A binder for this site had to make a close fit against a surface crowded with charge. Aspartates and glutamates lay along short helices and loops, with lysine and arginine nearby, while scattered leucines and prolines offered only small patches of nonpolar surface. Charged groups are costly to take out of water, so covering such a site generally means giving them new partners.

The target was a 2Fe-2S ferredoxin-type domain-containing protein from Myxococcales, possibly just one domain of it: MPEITFESSDGSQKKTVNAPEGGALADLCDDHAAPIPFSCRSASCATCHIEVIEGADALLPPEEEELDVLDAVCSKPPKYRLACCAKLRAGAGKVIVRAQNEY

The starting binder was a nanobody: EVQLVESGGGLVQAGGSLRLSCAASGFTISTNNMYWYRQAPGKEREWVAAIYSSGRTYYADSVKGRFTISRDNSKNTVYLQMNSLKPEDTAVYYCNVVLYYSSYYYDDYWGQGTQVTVSS

All structures were computed, and each mutation's effect was judged from the predicted interface, with nothing measured. Residues are numbered sequentially along each chain, without an antibody numbering scheme.

In the starting model, the binder's CDR2 lay against the target's stretch from Pro62 to Asp71. CDR1 met the target's Pro61 and Glu63, CDR3 reached Leu60, Lys87 and Arg89, and framework residues added contacts with Asp57, Lys76, Pro78 and Arg89. Each design below mutated the binder and was compared with the best design so far, initially this one.

Tyr58 to His in CDR2, together with Tyr106 to Ser in CDR3, was predicted to weaken binding. Tyr58 had rested on the target's Leu67 and Pro77, and the smaller histidine kept only Leu67. Tyr106 had covered the target's Leu60, which serine hardly reached. Less nonpolar surface was probably buried, though the loss could not be assigned to either mutation alone.

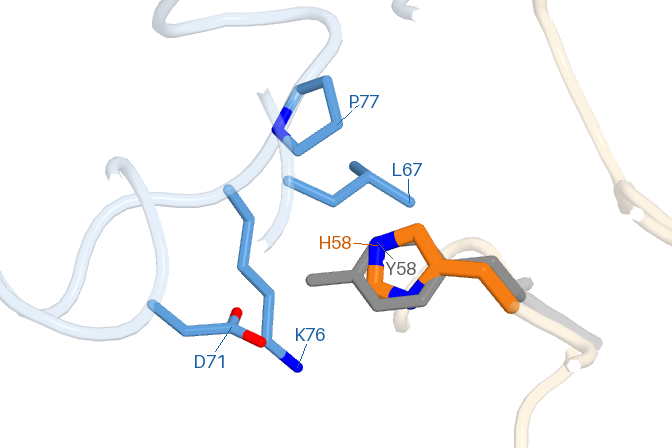
Tyr58 to His near the target's Leu67, Asp71, Lys76 and Pro77, with the old side chain in gray, the new one in orange and target residues in blue. Here and below, any dashes link polar atoms that lie close in one sampled model; the text follows the consensus of the predictions, so the two can differ.

With Tyr52 to Met in CDR2 and Asn96 to Trp in CDR3, the modelled interaction got much weaker. Tyr52 had hydrogen-bonded to the backbone of the target's Pro62 while lying against Glu63, Glu64 and Leu67. Methionine has neither a ring nor a comparable hydrogen-bond donor. Asn96 had only grazed the target's Pro61 and Arg89, and tryptophan may have been too bulky there. The variant could not be placed reliably, so its new contacts were unknown.

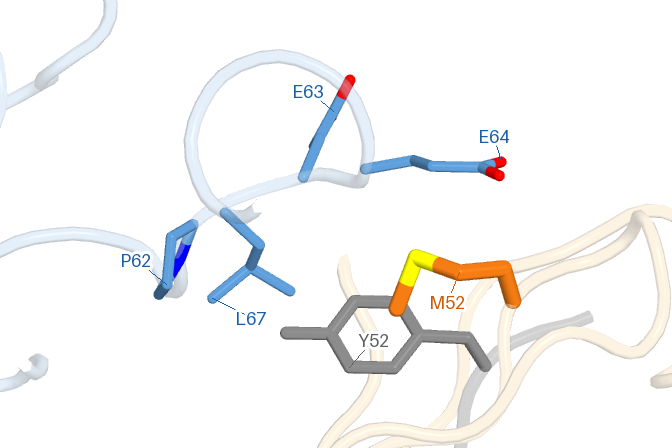
Tyr52 to Met beside the target's Pro62, Glu63, Glu64 and Leu67.

Tyr52 to Ala and Arg56 to Lys, both in CDR2, sharply weakened predicted binding. Arg56 had stretched over the target's Glu64 and Leu67 and formed salt bridges with Asp68 and Asp71. Lysine keeps the charge but lacks the broad guanidinium group that can engage several carboxylates, and alanine removes the whole ring at position 52. Either might have mattered, and no dependable complex emerged to distinguish them.

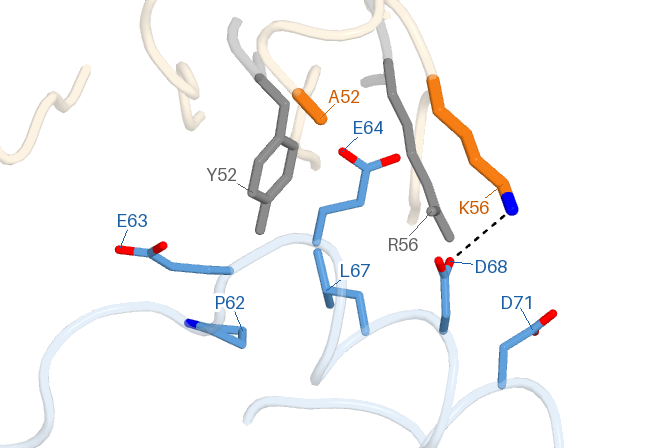
Tyr52 to Ala and Arg56 to Lys with the target's Pro62, Glu63, Glu64, Leu67, Asp68 and Asp71.

Combining Tyr58 to Asn with Asp108 to Glu in CDR3 made the modelled interaction stronger. Asn58 stayed on the target's Leu67 and gave up Pro77, as histidine had, so that proline contact appeared dispensable. Glu108 kept the salt bridge to the target's Arg89, perhaps more comfortably with its extra methylene. Elsewhere in the binder, Tyr35 gained a hydrogen bond to the target's Pro62 backbone, Asn33 lost its bond to Glu63, and Glu44 no longer sat close to the similarly charged Glu54 and Asp57. Both mutations were carried forward in the new best design so far, with the credit undivided.

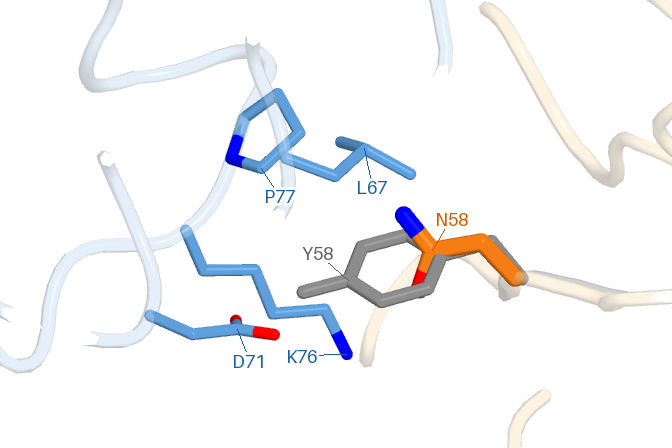
Tyr58 to Asn near the target's Leu67, Asp71, Lys76 and Pro77.

Tyr35 to Ile in CDR1, paired with Glu108 to Tyr, was predicted to weaken binding greatly. Tyr35 had leaned on the target's Pro61 and bonded to the Pro62 backbone. Aromatic rings pack well against proline, and isoleucine offers neither that flat face nor a hydroxyl. Tyrosine at 108 also removed the charge that had paired with the target's Arg89. These were plausible causes, but the new binding geometry was too uncertain to examine.

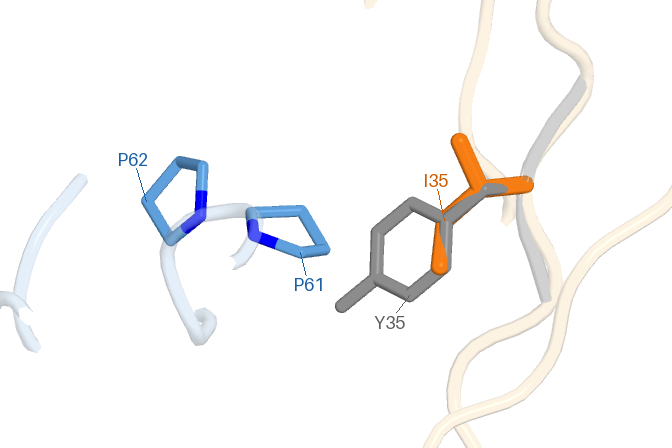
Tyr35 to Ile, laid onto the earlier design's pose, with the target's Pro61 and Pro62.

Two CDR3 mutations, Tyr104 to Val and Tyr106 to Asp, left the modelled interaction far weaker. Position 104 merely traded a glancing contact with the target's Asp27 for one with Lys87. Asp106 lay against Lys87 and formed a salt bridge with it, but the tyrosine's contact with Leu60 was gone. As with serine at 106, uncovering that leucine may have been costly, and the new charge pair did not rescue the design.

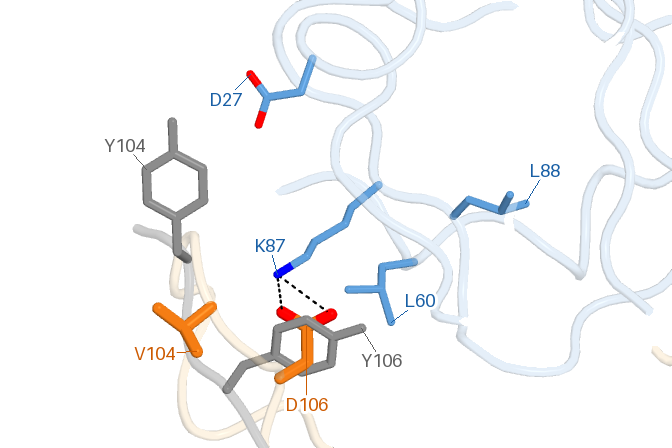
Tyr104 to Val and Tyr106 to Asp among the target's Asp27, Leu60, Lys87 and Leu88.

Predicted binding fell steeply with Tyr52 to Trp and, in CDR3, Ser103 to Asn. Tryptophan preserved the hydrogen bond to the target's Pro62 backbone and the contacts with Glu64 and Leu67. It no longer lay against Glu63, which gained a hydrogen bond from the binder's Tyr100. Position 103 only brushed the target's Lys87, before and after. The larger ring may have fitted less well, but these modest contact changes did not explain so large a drop.

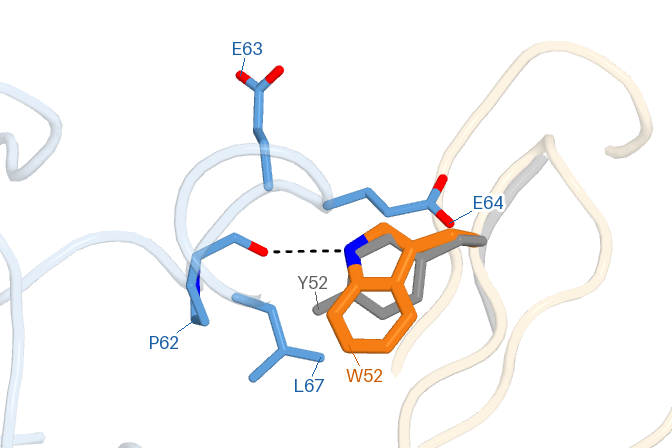
Tyr52 to Trp beside the target's Pro62, Glu63, Glu64 and Leu67.

Tyr52 to Lys with Ser103 to Thr also gave a much weaker modelled interaction, with no trustworthy placement. A positive charge might seem suited to the target's Glu63 and Glu64, but a flexible lysine is a poor substitute for a ring lying across them and Leu67. Since Ser103 had made little contact, position 52 was the likelier cause, though this was not isolated.

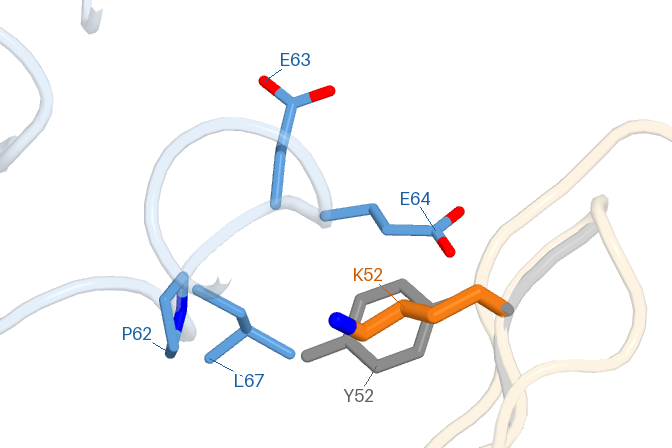
Tyr52 to Lys, laid onto the earlier design's pose, with the target's Pro62, Glu63, Glu64 and Leu67.

Within CDR2, Tyr52 to Thr and Ser54 to Tyr were predicted to weaken binding severely. Threonine has a hydroxyl, but probably holds it too near the main chain to reach the target's Pro62 as tyrosine had. Ser54 had hydrogen-bonded to the target's Glu64, and a large ring there would be unlikely to keep the same geometry. The model did not settle on a credible arrangement.

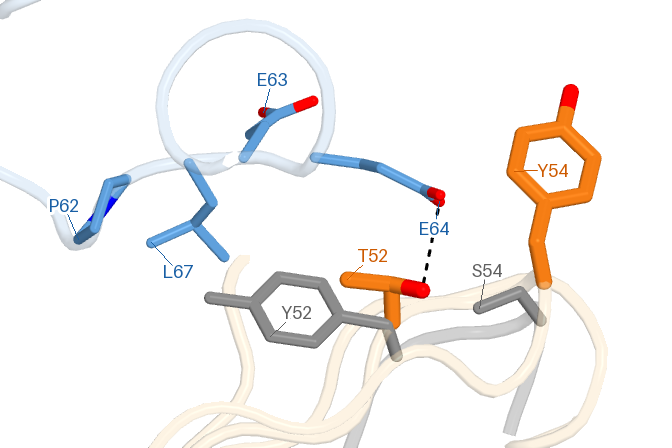
Tyr52 to Thr and Ser54 to Tyr with the target's Pro62, Glu63, Glu64 and Leu67.

The modelled interaction got weaker with Ser54 to His and Tyr104 to Arg. Neither new side chain held a lasting contact, so the serine's bond to the target's Glu64 disappeared, along with the tyrosine's faint touch on Asp27. The binder's Tyr35 also lost its bond to the target's Pro62, while Tyr100 gained one to Glu63. A small hydrogen-bond donor seemed to suit position 54, although the arginine could have contributed to the decline.

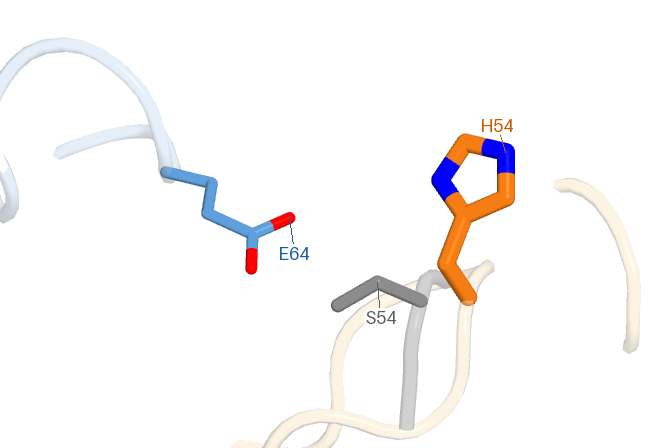
Ser54 to His near the target's Glu64.

Ser103 to Leu and Glu108 to Pro, both in CDR3, brought a large loss in predicted binding. Proline could not replace the salt bridge to the target's Arg89, and its constrained backbone may have distorted the loop. Leucine put a nonpolar group where serine had skimmed the target's Lys87. The resulting complex was too doubtful to yield contacts.

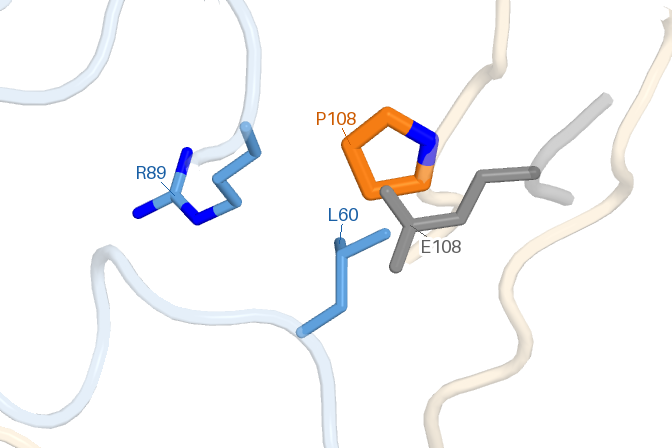
Glu108 to Pro with the target's Leu60 and Arg89.

When Tyr104 to His accompanied Glu108 to Gln, the modelled interaction became far weaker and had no reliable geometry. Glutamine has nearly the shape of glutamate but no charge, and Tyr104 had scarcely met the target. This pointed to the charge pairing with the target's Arg89 as important, without excluding an effect of the histidine.

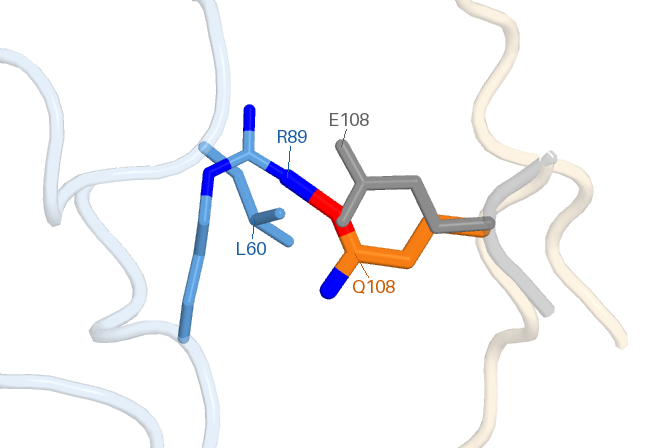
Glu108 to Gln with the target's Leu60 and Arg89.

Tyr59 to Phe in CDR2 and Tyr100 to Phe in CDR3 left predicted binding essentially unchanged. Position 59 had no stable contact in either form. Phe100 lay against the target's Glu63 as the tyrosine had, and the binder's Val98 picked up a contact with Leu60. Both hydroxyls therefore looked dispensable, but with no gain, the mutations were not kept.

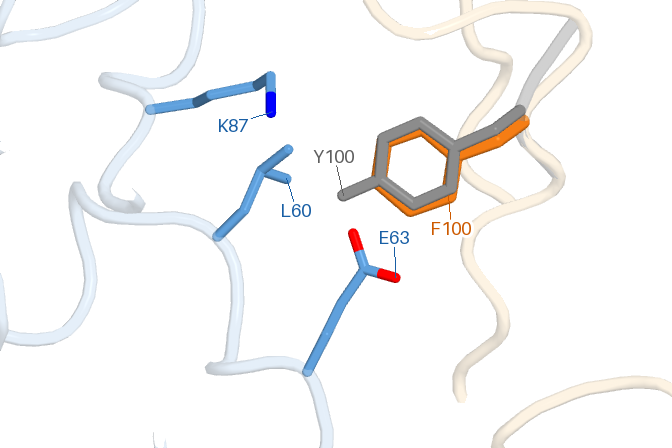
Tyr100 to Phe near the target's Leu60, Glu63 and Lys87.

Tyr52 to Arg with Arg56 to Met was predicted to weaken binding drastically. In the best design so far, Arg56 formed salt bridges with the target's Glu64, Asp68 and Asp71. Methionine might mimic its packing on Leu67 but could not pair with those acids. Putting an arginine at 52 did not compensate, and it sacrificed the tyrosine ring. No convincing complex was obtained.

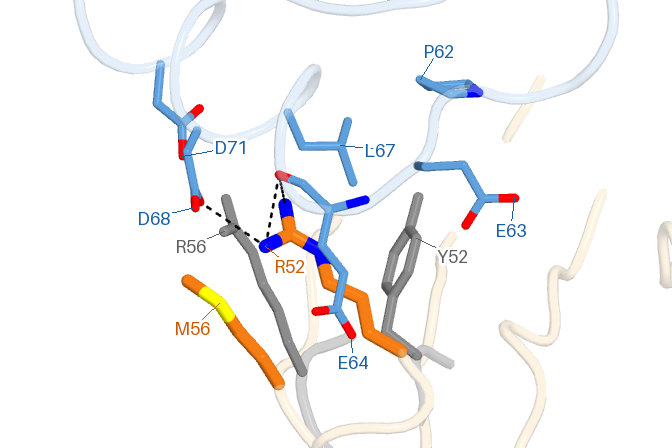
Tyr52 to Arg and Arg56 to Met with the target's Pro62, Glu63, Glu64, Leu67, Asp68 and Asp71.

Asn58 to Thr and Tyr104 to Thr together were predicted to strengthen binding. Thr58 touched the target's Leu67 more lightly than asparagine had, and Thr104 made no persistent contact, so neither explained the gain directly. Elsewhere, the binder's Val98 came to rest on the target's Leu60, and Tyr106 on Lys87. CDR3 may have settled more closely, although the Val98 contact had also appeared in the previous phenylalanine variant without benefit. Both threonines were carried forward in the new best design so far.

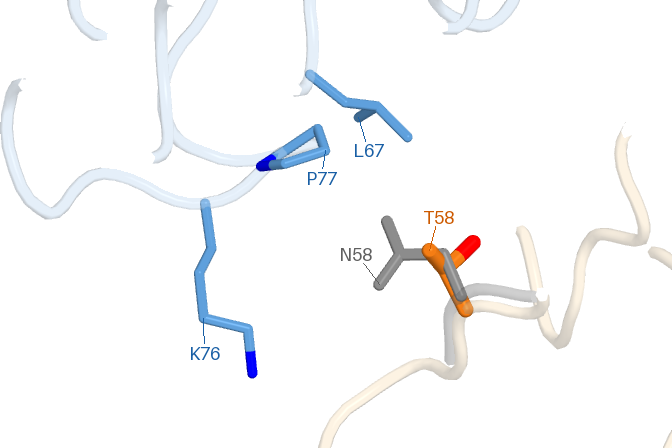
Asn58 to Thr near the target's Leu67, Lys76 and Pro77.

Arg56 to Phe plus Glu108 to Gln made the modelled interaction much weaker. Arg56 had paired with the target's Glu64, Asp68 and Asp71, while Glu108 had both lain against Arg89 and formed a salt bridge with it. Neutral replacements presumably left these target charges without partners, though the variant could not be positioned with confidence and the separate costs were unknown.

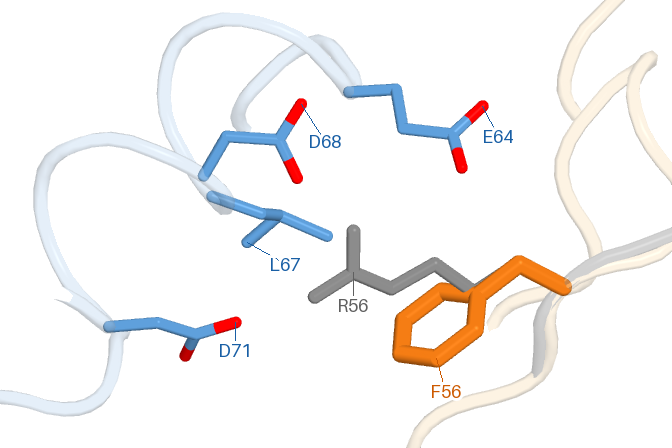
Arg56 to Phe, laid onto the earlier design's pose, with the target's Glu64, Leu67, Asp68 and Asp71.

The best design overall differed from the start by Tyr58 to Thr, Tyr104 to Thr and Asp108 to Glu: EVQLVESGGGLVQAGGSLRLSCAASGFTISTNNMYWYRQAPGKEREWVAAIYSSGRTTYADSVKGRFTISRDNSKNTVYLQMNSLKPEDTAVYYCNVVLYYSSTYYDEYWGQGTQVTVSS

It was predicted to bind more strongly than the starting nanobody, although its modelled interface was only moderately certain.

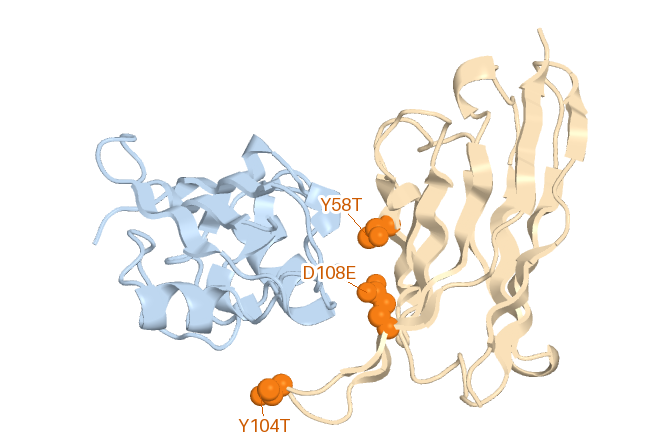
The whole final complex, with the target in pale blue, the binder in pale orange and side chains that differ from the start as orange spheres.

The predictions favored a binder with tyrosines over the target's prolines and leucines, and opposite charges at its acidic helix and Arg89. In CDR2, that meant Tyr52 against the target's Pro62 to Leu67 stretch, a small donor such as Ser54 for Glu64, and Arg56 for the cluster of Glu64, Asp68 and Asp71. Elsewhere it meant Tyr35 at the target's Pro61 and Pro62, Tyr106 across Leu60 and Lys87, and an acid at 108 facing Arg89. The best design had glutamate there and small polar residues at 58 and 104, while position 100 accepted either tyrosine or phenylalanine.

The predictions disfavored every design that replaced the binder's Tyr35, Tyr52, Ser54, Arg56 or Tyr106, or removed the charge at 108. Because mutations always came in pairs, these preferences remained inferences. The pattern argued especially against giving up a well-placed ring for a new charge, or neutralizing an established salt bridge.